# A helical minibinder against a Bifidobacteriaceae phosphate transport regulator

The starting design is a 79-residue minibinder that lays its second and third helices against a helical face of a phosphate transport regulator from Bifidobacteriaceae. All structures and binding effects described here are computed, and none has been measured.

Target sequence: MARQKDTFYFEGFRRSADYACQAAKLLSEVMHDFNPGQLRERMDSMHAIEKSADEVRHDMMDELVTAFITPFDREDIDELGHVLDDVTDSIEGVLNRMYYDNVTDMRDDAVQMSDMVVRATESICELVNELPRFRHSKTLRELVFAINTIETDADHLFIESMRTLHTTCTDPLQVFAWHDVYRHLEQCSDDCERVANTIDSIVMKNS

Starting design: GVEELKEELIEALEELIEVVDDDDAEFFRAAVAAVIQLVDDDDDEDNDEKKEDLLRKLIEIFKTRREFERPRAEYKRNR

Computed backbone of the complex, before any changes:
């Protein structure tokens, strides 16, 4: 049974995961209907999401400083909060790089990678929703596996996209811009895997 | 000229890497090295305008990024 203080941390993780999913959906929307003239406005919206996510994490950390009882180890609560926040931060990083590097045309591979990040963050939301019941959940490990599978698929697409970029694009500025964007899209999927693995580790330690 | 712009690109790089994380700094160093090598390997003077245009555009990208990154780096330090 969750105590009242335990509910605070699990709700914080839920909110943090939801912000990551909101960020992923915004990025995917930007890529599916790409308009470079709108990037600055979209970056402001994305930053508001990141700022909200950061506030959730800071509130959890403030409570953690003085908490006597926590649902699991303080170090693990701190780590999970950080890796969830990293997902949102990395997604913002992709959008920012599209602006910094003057991306004016969209590549189908990038759209596909962004959709994979949406699926991964939606699965993270489901995983975090199961976390309060980790001692009895039959589905938690399946959700971890699903996220890791999405990351593996994203990594394969990233490798193929990078090879295609470097073997078919002759404009050094386009190669620079898309290499930077692709590597950060890959970072987003890697961050999602880190969340899943952190939760998997927490479950194993407390089983 | 080309040589002056190569020096300016290196200066822009050095200023940018002060405000980005280590992974970005490593990427930018590699990108500048690759572009300089590309420019150096092209000994056709008919291409000098293209080389200069490439260098100028990359310098502008780096300066723009630095201006955005500098306030963000200050924000993260104050959190």
């Amino acid at each position: 049974m969750a105590r009242q203080k335990d509910t605070f941390y699990f709700e914080g993780f839920r909110r943090s995961a939801d912000y990551a999913c909101q960020a992923a959906k915004l990025l995917s929307e930007v890529m599916h209907d790409f308009n470079p003239g709108q990037l600055r406005e979209r970056m402001d919206s994305m930053h508001a999401i990141e700022k909200s996510a950061d506030e959730v994490r800071h509130d959890m950390m403030d409570e953690l400083v003085t908490a006597f009882i926590t649902p699991f180890d303080r170090e693990d609560i701190d780590e999970l909060g950080h890796v969830l926040d990293d997902v949102t931060d990395s997604i913002e990083g992709v959008l920012n790089r599209m602006y910094y590097d003057n991306v004016t045309d969209m590549r189908d591979d990038a759209v596909q990678m962004s959709d994979m990040v949406v699926r991964a963050t939606e699965s993270i939301c489901e995983l975090v929703n199961e976390l309060p019941r980790f001692r009895h959940s039959k589905t938690l490990r399946e959700l971890v596996f699903a996220i890791n599978t999405i990351e593996t698929d994203a990594d394969h697409l990233f490798i193929e996209s990078m090879r295609t970029l470097h073997t078919t694009c002759t404009d050094p500025l386009q190669v620079f811009a898309w290499h930077d964007v692709y590597r950060h899209l890959e970072q987003c999927s890697d961050d999602c895997e880190r969340v899943a693995n952190t939760i998997d580790s927490i479950v194993m330690k407390n089983s | 000229g080309v040589e002056e712009l190569k020096e300016e690109l290196i200066e822009a790089l050095e200023e940018l890497i002060e405000v980005v994380d280590d992974d970005d700094a490593e990427f930018f160093r590699a990108a500048v090295a690759a572009v300089i090598q590309l420019v150096d390997d092209d000994d056709d003077e008919d291409n000098d305008e293209k080389k200069e245009d490439l260098l100028r555009k990359l310098i502008e990208i780096f300066k723009t990024r630095r201006e955005f990154e500098r306030p963000r780096a200050e924000y993260k330090r104050n959190r």

Binder F27, F28, A31, L58 and F62 gather around target F176, with L38, L54 and K57 against neighbouring target P172 or L173. Binder D24 pairs with target R97 and R183. Further along helix 3, binder R65 and F68 rest on target Y100, while R72, K76 and the terminal R79 meet acidic target residues. Each design is built from, and compared with, the best so far, called the incumbent.

## Helices 2 and 3 across the target face

Think of the first design, D to E at position 24 with L to I at position 58, as a large predicted downgrade to binding. The longer acid keeps its salt bridges to target R97 and R183. Binder I58 still meets target L173 but no longer F176, which suggests that the branched side chain fits poorly, although neither mutation is tested alone.

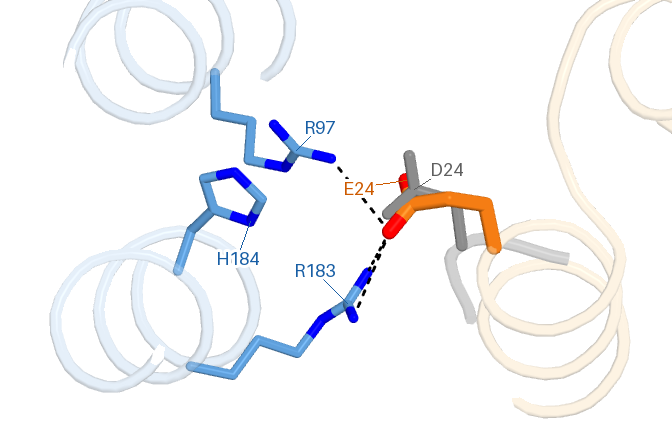
D to E at binder position 24 beside target R97, R183 and H184, with the old side chain gray, the new one orange and target residues blue. In every panel, a dashed line is a polar contact in that particular model; the text counts only contacts that most of the models share.

The next design carries F to Y at position 62, F to L at 68 and R to Q at 72, and is predicted to perform far worse than the incumbent. The original residues contact target F176, M43 and Y100, and D89 and E92, respectively. The variant has no reliable placement on the target, so the loss cannot be traced to particular contacts.

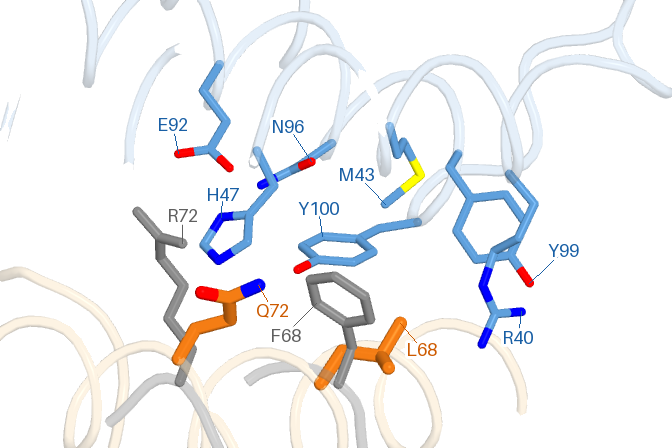
F to L at binder position 68 and R to Q at 72, near target M43, E92 and Y100.

For D to Q at position 24, F to A at 27 and F to L at 68, the computed verdict is strongly detrimental. Again the binding geometry is uncertain. The mutations remove the charge facing target R97 and R183 and two aromatic rings, one of which spans target F176, H179, D180 and R183.

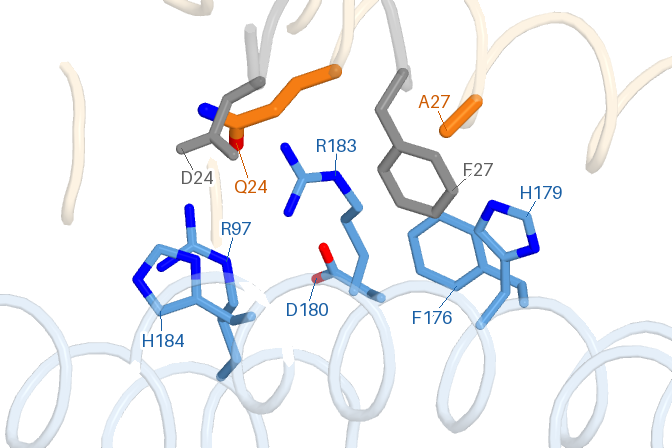
F to A at binder position 27 and D to Q at 24, near target R97, F176, H179 and R183.

D to L at position 24 with F to M at 28 renders the binder much less potent in prediction. Binder M28 keeps the contact with target F176, but L24 only grazes the arginines that aspartate paired with, and binder F27 slips off target D180 and R183. Lost charge pairing is a plausible contributor.

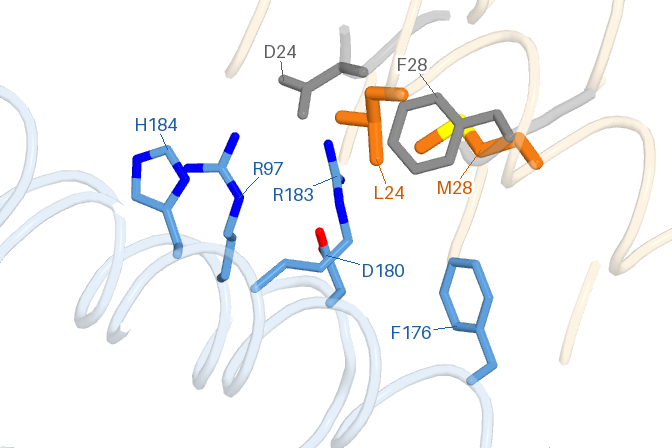
D to L at binder position 24 and F to M at 28, near target R97, F176 and R183.

In helix 3, L to F at position 58 with R to G at 65 strengthens predicted binding. Binder F58 meets target L173 and F176, as leucine did, but offers a broader, aromatic surface. Glycine gives up a salt bridge to target D180 and most contact with Y100, yet also removes a positive charge from beside target R97. Binder D24 gains a hydrogen bond to target H184, and I61 reaches F176. Better packing and relieved repulsion may both help, and this design becomes the incumbent with both mutations.

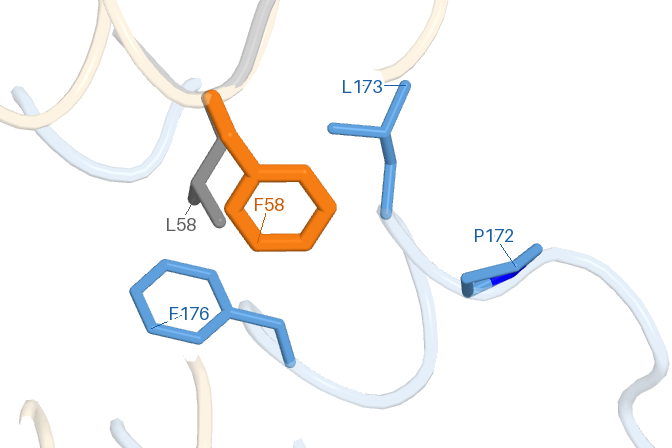
L to F at binder position 58, beside target P172, L173 and F176.

## The F176 patch and the acidic flank

Take I to T at position 61, F to Y at 62 and K to Y at 76 as a steep downgrade to modelled binding. Binder positions 61 and 62 both lose target F176, as does F28, and Y76 cannot replace lysine's salt bridge to target D89. Added hydroxyl groups may suit the nonpolar patch poorly.

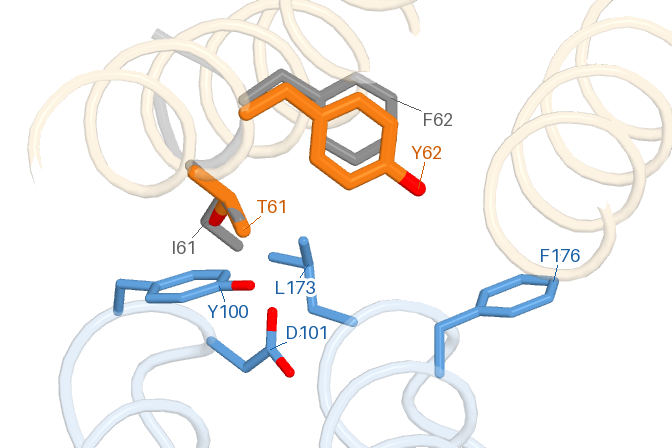
I to T at binder position 61 and F to Y at 62, near target Y100, D101, L173 and F176.

With D to W at position 23, A to M at 31 and F to N at 62, the design is expected to perform far worse than the incumbent. Tryptophan adds packing against target R183, H184 and Q187, and methionine stays on F176. The small, polar binder N62 has no lasting target contact, a loss that may outweigh the added surface.

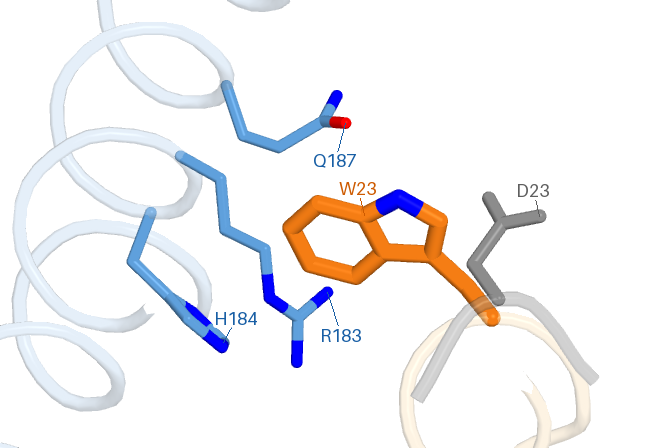
D to W at binder position 23, beside target R183, H184 and Q187.

For A to E at position 31 with R to K at 72, the predicted verdict is detrimental. Binder E31 sets a charge against the nonpolar ring of target F176. Binder K72 pairs with target D89 but not E92, whereas arginine's broad charged group bridges both. Either mutation could account for the decline.

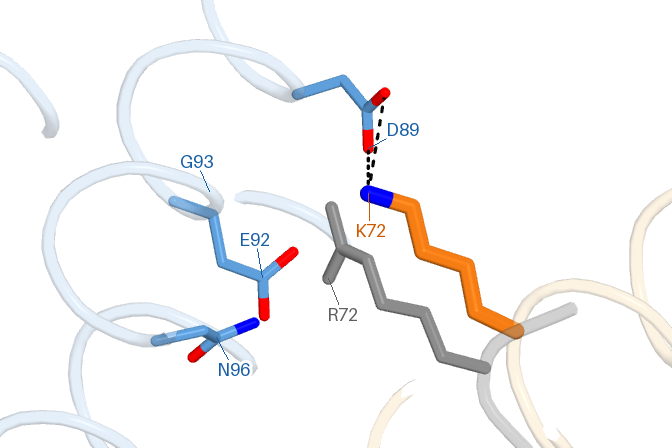
R to K at binder position 72, near target D89, E92 and N96.

E to Q at position 60 with Y to R at 75 leaves the binder's predicted potency about the same. Position 60 stays off the target. Binder R75 trades tyrosine's hydrogen bonds to target E50 and D54 for salt bridges to E50, D89 and E92, while binder R72 loses E92. The exchange seems to redistribute pairing without a net gain, and neither mutation is carried forward.

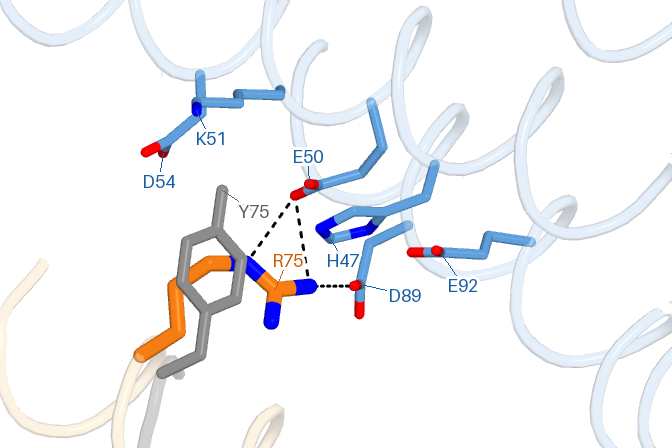
Y to R at binder position 75, among target E50, D54, D89 and E92.

## The P172 and L173 edge and its surroundings

In helix 3, L to V at position 54 with F to A at 62 greatly weakens predicted binding. Binder V54 only brushes target L173, where leucine covered both P172 and L173. Binder A62 falls short of target F176, and L38 also leaves P172. The shorter side chains probably leave this hydrophobic surface underpacked.

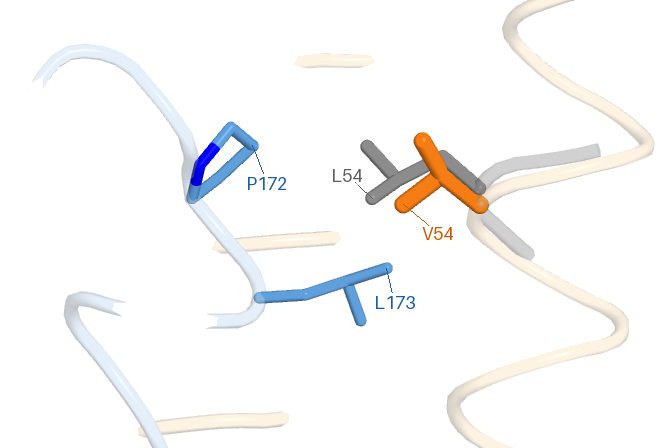
L to V at binder position 54, beside target P172 and L173.

Think of D to E at position 23 with F to A at 58 as a downgrade to computed binding. Either acid at binder position 23 makes only glancing contact with target R183. Alanine at 58 loses target F176 and most contact with L173, and binder L54 loses P172, making the missing ring the likelier cause.

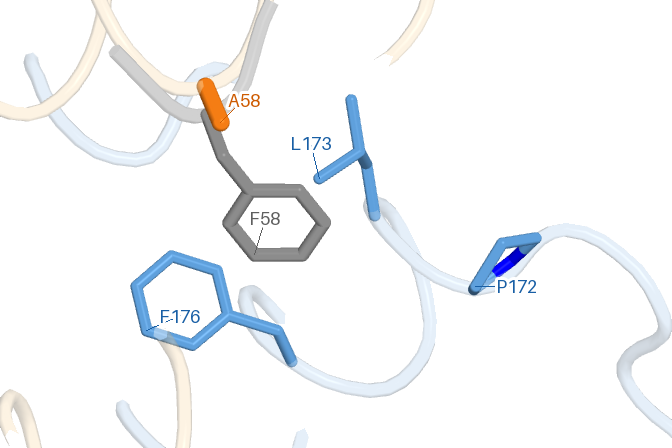
F to A at binder position 58, beside target P172, L173 and F176.

The design with L to F at position 9, L to Y at 16 and A to S at 31 is predicted to perform better than the incumbent. In helix 1, binder F9 stays clear of the target and Y16 just reaches target R97 and Y100. Binder S31 remains small and sits on target F176, as alanine did. Binder F68 shifts from target N96 toward R40 and Y99, but that also occurs in designs that do not improve. The contacts do not clearly explain the gain. All three mutations pass into the new incumbent.

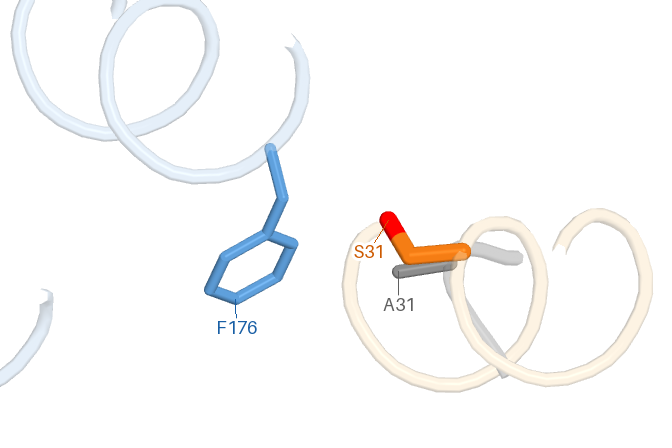
A to S at binder position 31, beside target F176.

For F to I at position 28, F to M at 58 and R to A at 79, the modelled verdict is detrimental. Binder I28 loses target F176, and M58 keeps L173 and F176 but not P172, which F58 reaches in the incumbent. Alanine at the binder's terminus gives up salt bridges to target E50, D54 and D85. Packing and charge losses may both matter.

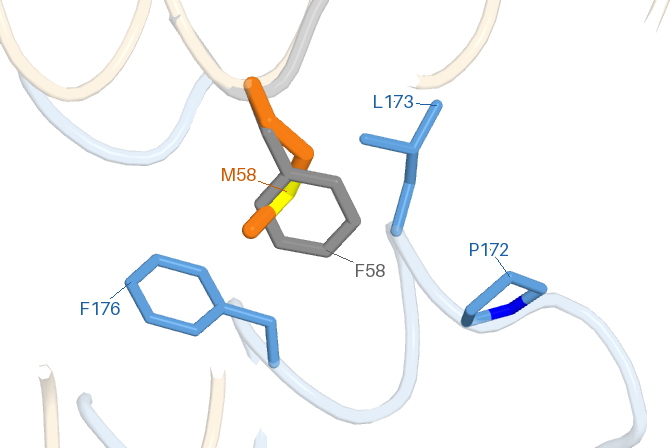
F to M at binder position 58, beside target P172, L173 and F176.

F to I at position 28 with F to L at 58 makes the binder far less potent in prediction. This time binder I28 does touch target F176, but L58 retains only L173, and binder L38 leaves P172. The pattern is consistent with a preference for phenylalanine at 58. Size alone does not explain it, since the design with alanine there suffers less.

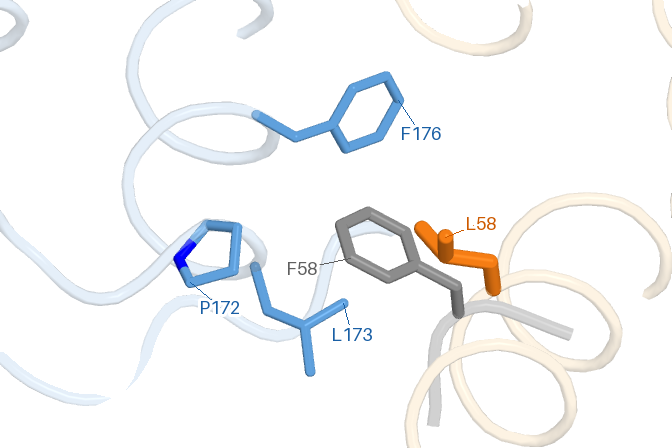
F to L at binder position 58, beside target P172, L173 and F176.

Across helices 2 and 3, L to M at position 38 with L to D at 54 sharply weakens expected binding. Methionine preserves the contact with target P172, whereas the binder's new aspartate scarcely meets P172 or L173. As with valine, a shorter side chain appears unable to cover this edge, and a charge is a poor match for it.

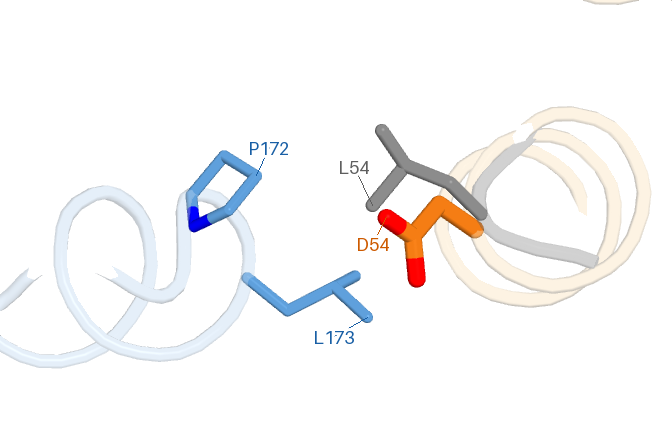
L to D at binder position 54, beside target P172 and L173.

## The H179 to R183 surface and the acidic flank

Consider F to D at position 27, K to F at 57 and R to N at 72 a large downgrade to predicted binding. No dependable bound arrangement emerges. In the incumbent, binder K57 rests on target L173 and R72 pairs with target D89 and E92. Aspartate at 27 would replace a broad ring with a negative charge near target D180, which is plausibly unfavorable.

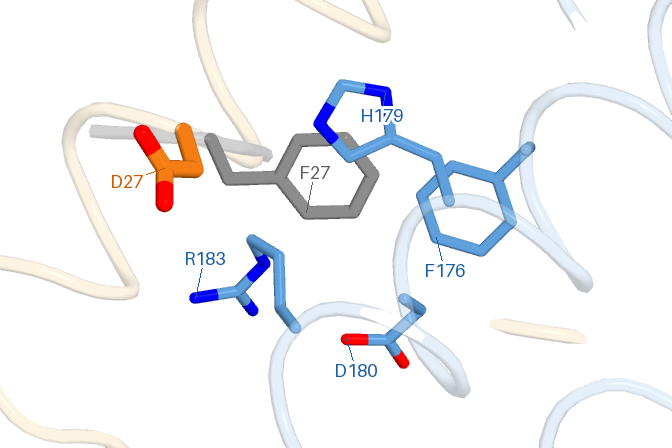
F to D at binder position 27, with the variant laid onto the earlier design's pose, near target F176, H179, D180 and R183.

With D to N at position 23, F to R at 27 and R to E at 72, the design is computed to perform far worse than the incumbent. Binder N23 stays off the target. Binder R27 gains a salt bridge to target D180 but loses F176 and crowds the like-charged R183, which binder D24 no longer pairs with. Binder E72 loses its hold on target D89 and E92, as expected of an acid facing acids.

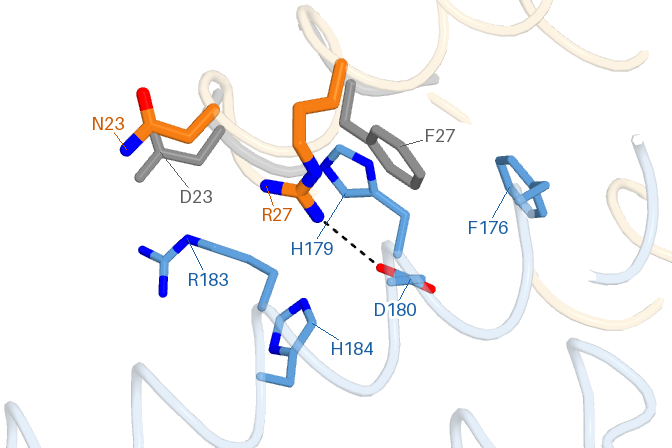
F to R at binder position 27 and D to N at 23, near target F176, H179, D180 and R183.

## The final design and the target's preferences

The best design overall carries L to F at position 9, L to Y at 16, A to S at 31, L to F at 58 and R to G at 65. It is predicted to bind far better than the starting design, with a confidently modelled interface.

Final design: GVEELKEEFIEALEEYIEVVDDDDAEFFRASVAAVIQLVDDDDDEDNDEKKEDLLRKFIEIFKTGREFERPRAEYKRNR

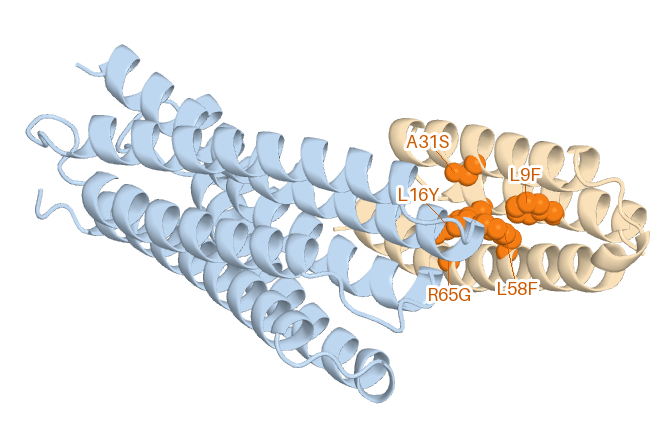
The whole final complex, with the target pale blue, the binder pale orange and side chains that differ from the start as orange spheres.

Because mutations always come in groups, preferences at single positions remain inferences. The predictions favor a hydrophobic cluster around target P172, L173 and F176, with phenylalanine at binder positions 27, 28, 58 and 62, leucine at 54 and a small residue at 31. Binder L38 and I61 border this cluster, and F68 covers target Y99 and Y100.

Around that core, the predictions favor complementary charges: binder D24 against target R97 and R183, R72 against target D89 and E92, and K76 and R79 along the same acidic flank. Binder position 75 appears to accept tyrosine or arginine, and 65 can do without its arginine beside target R97. They disfavor shrinking the core side chains, placing charges against the nonpolar patch, or replacing binder F62 or R72, even with close relatives.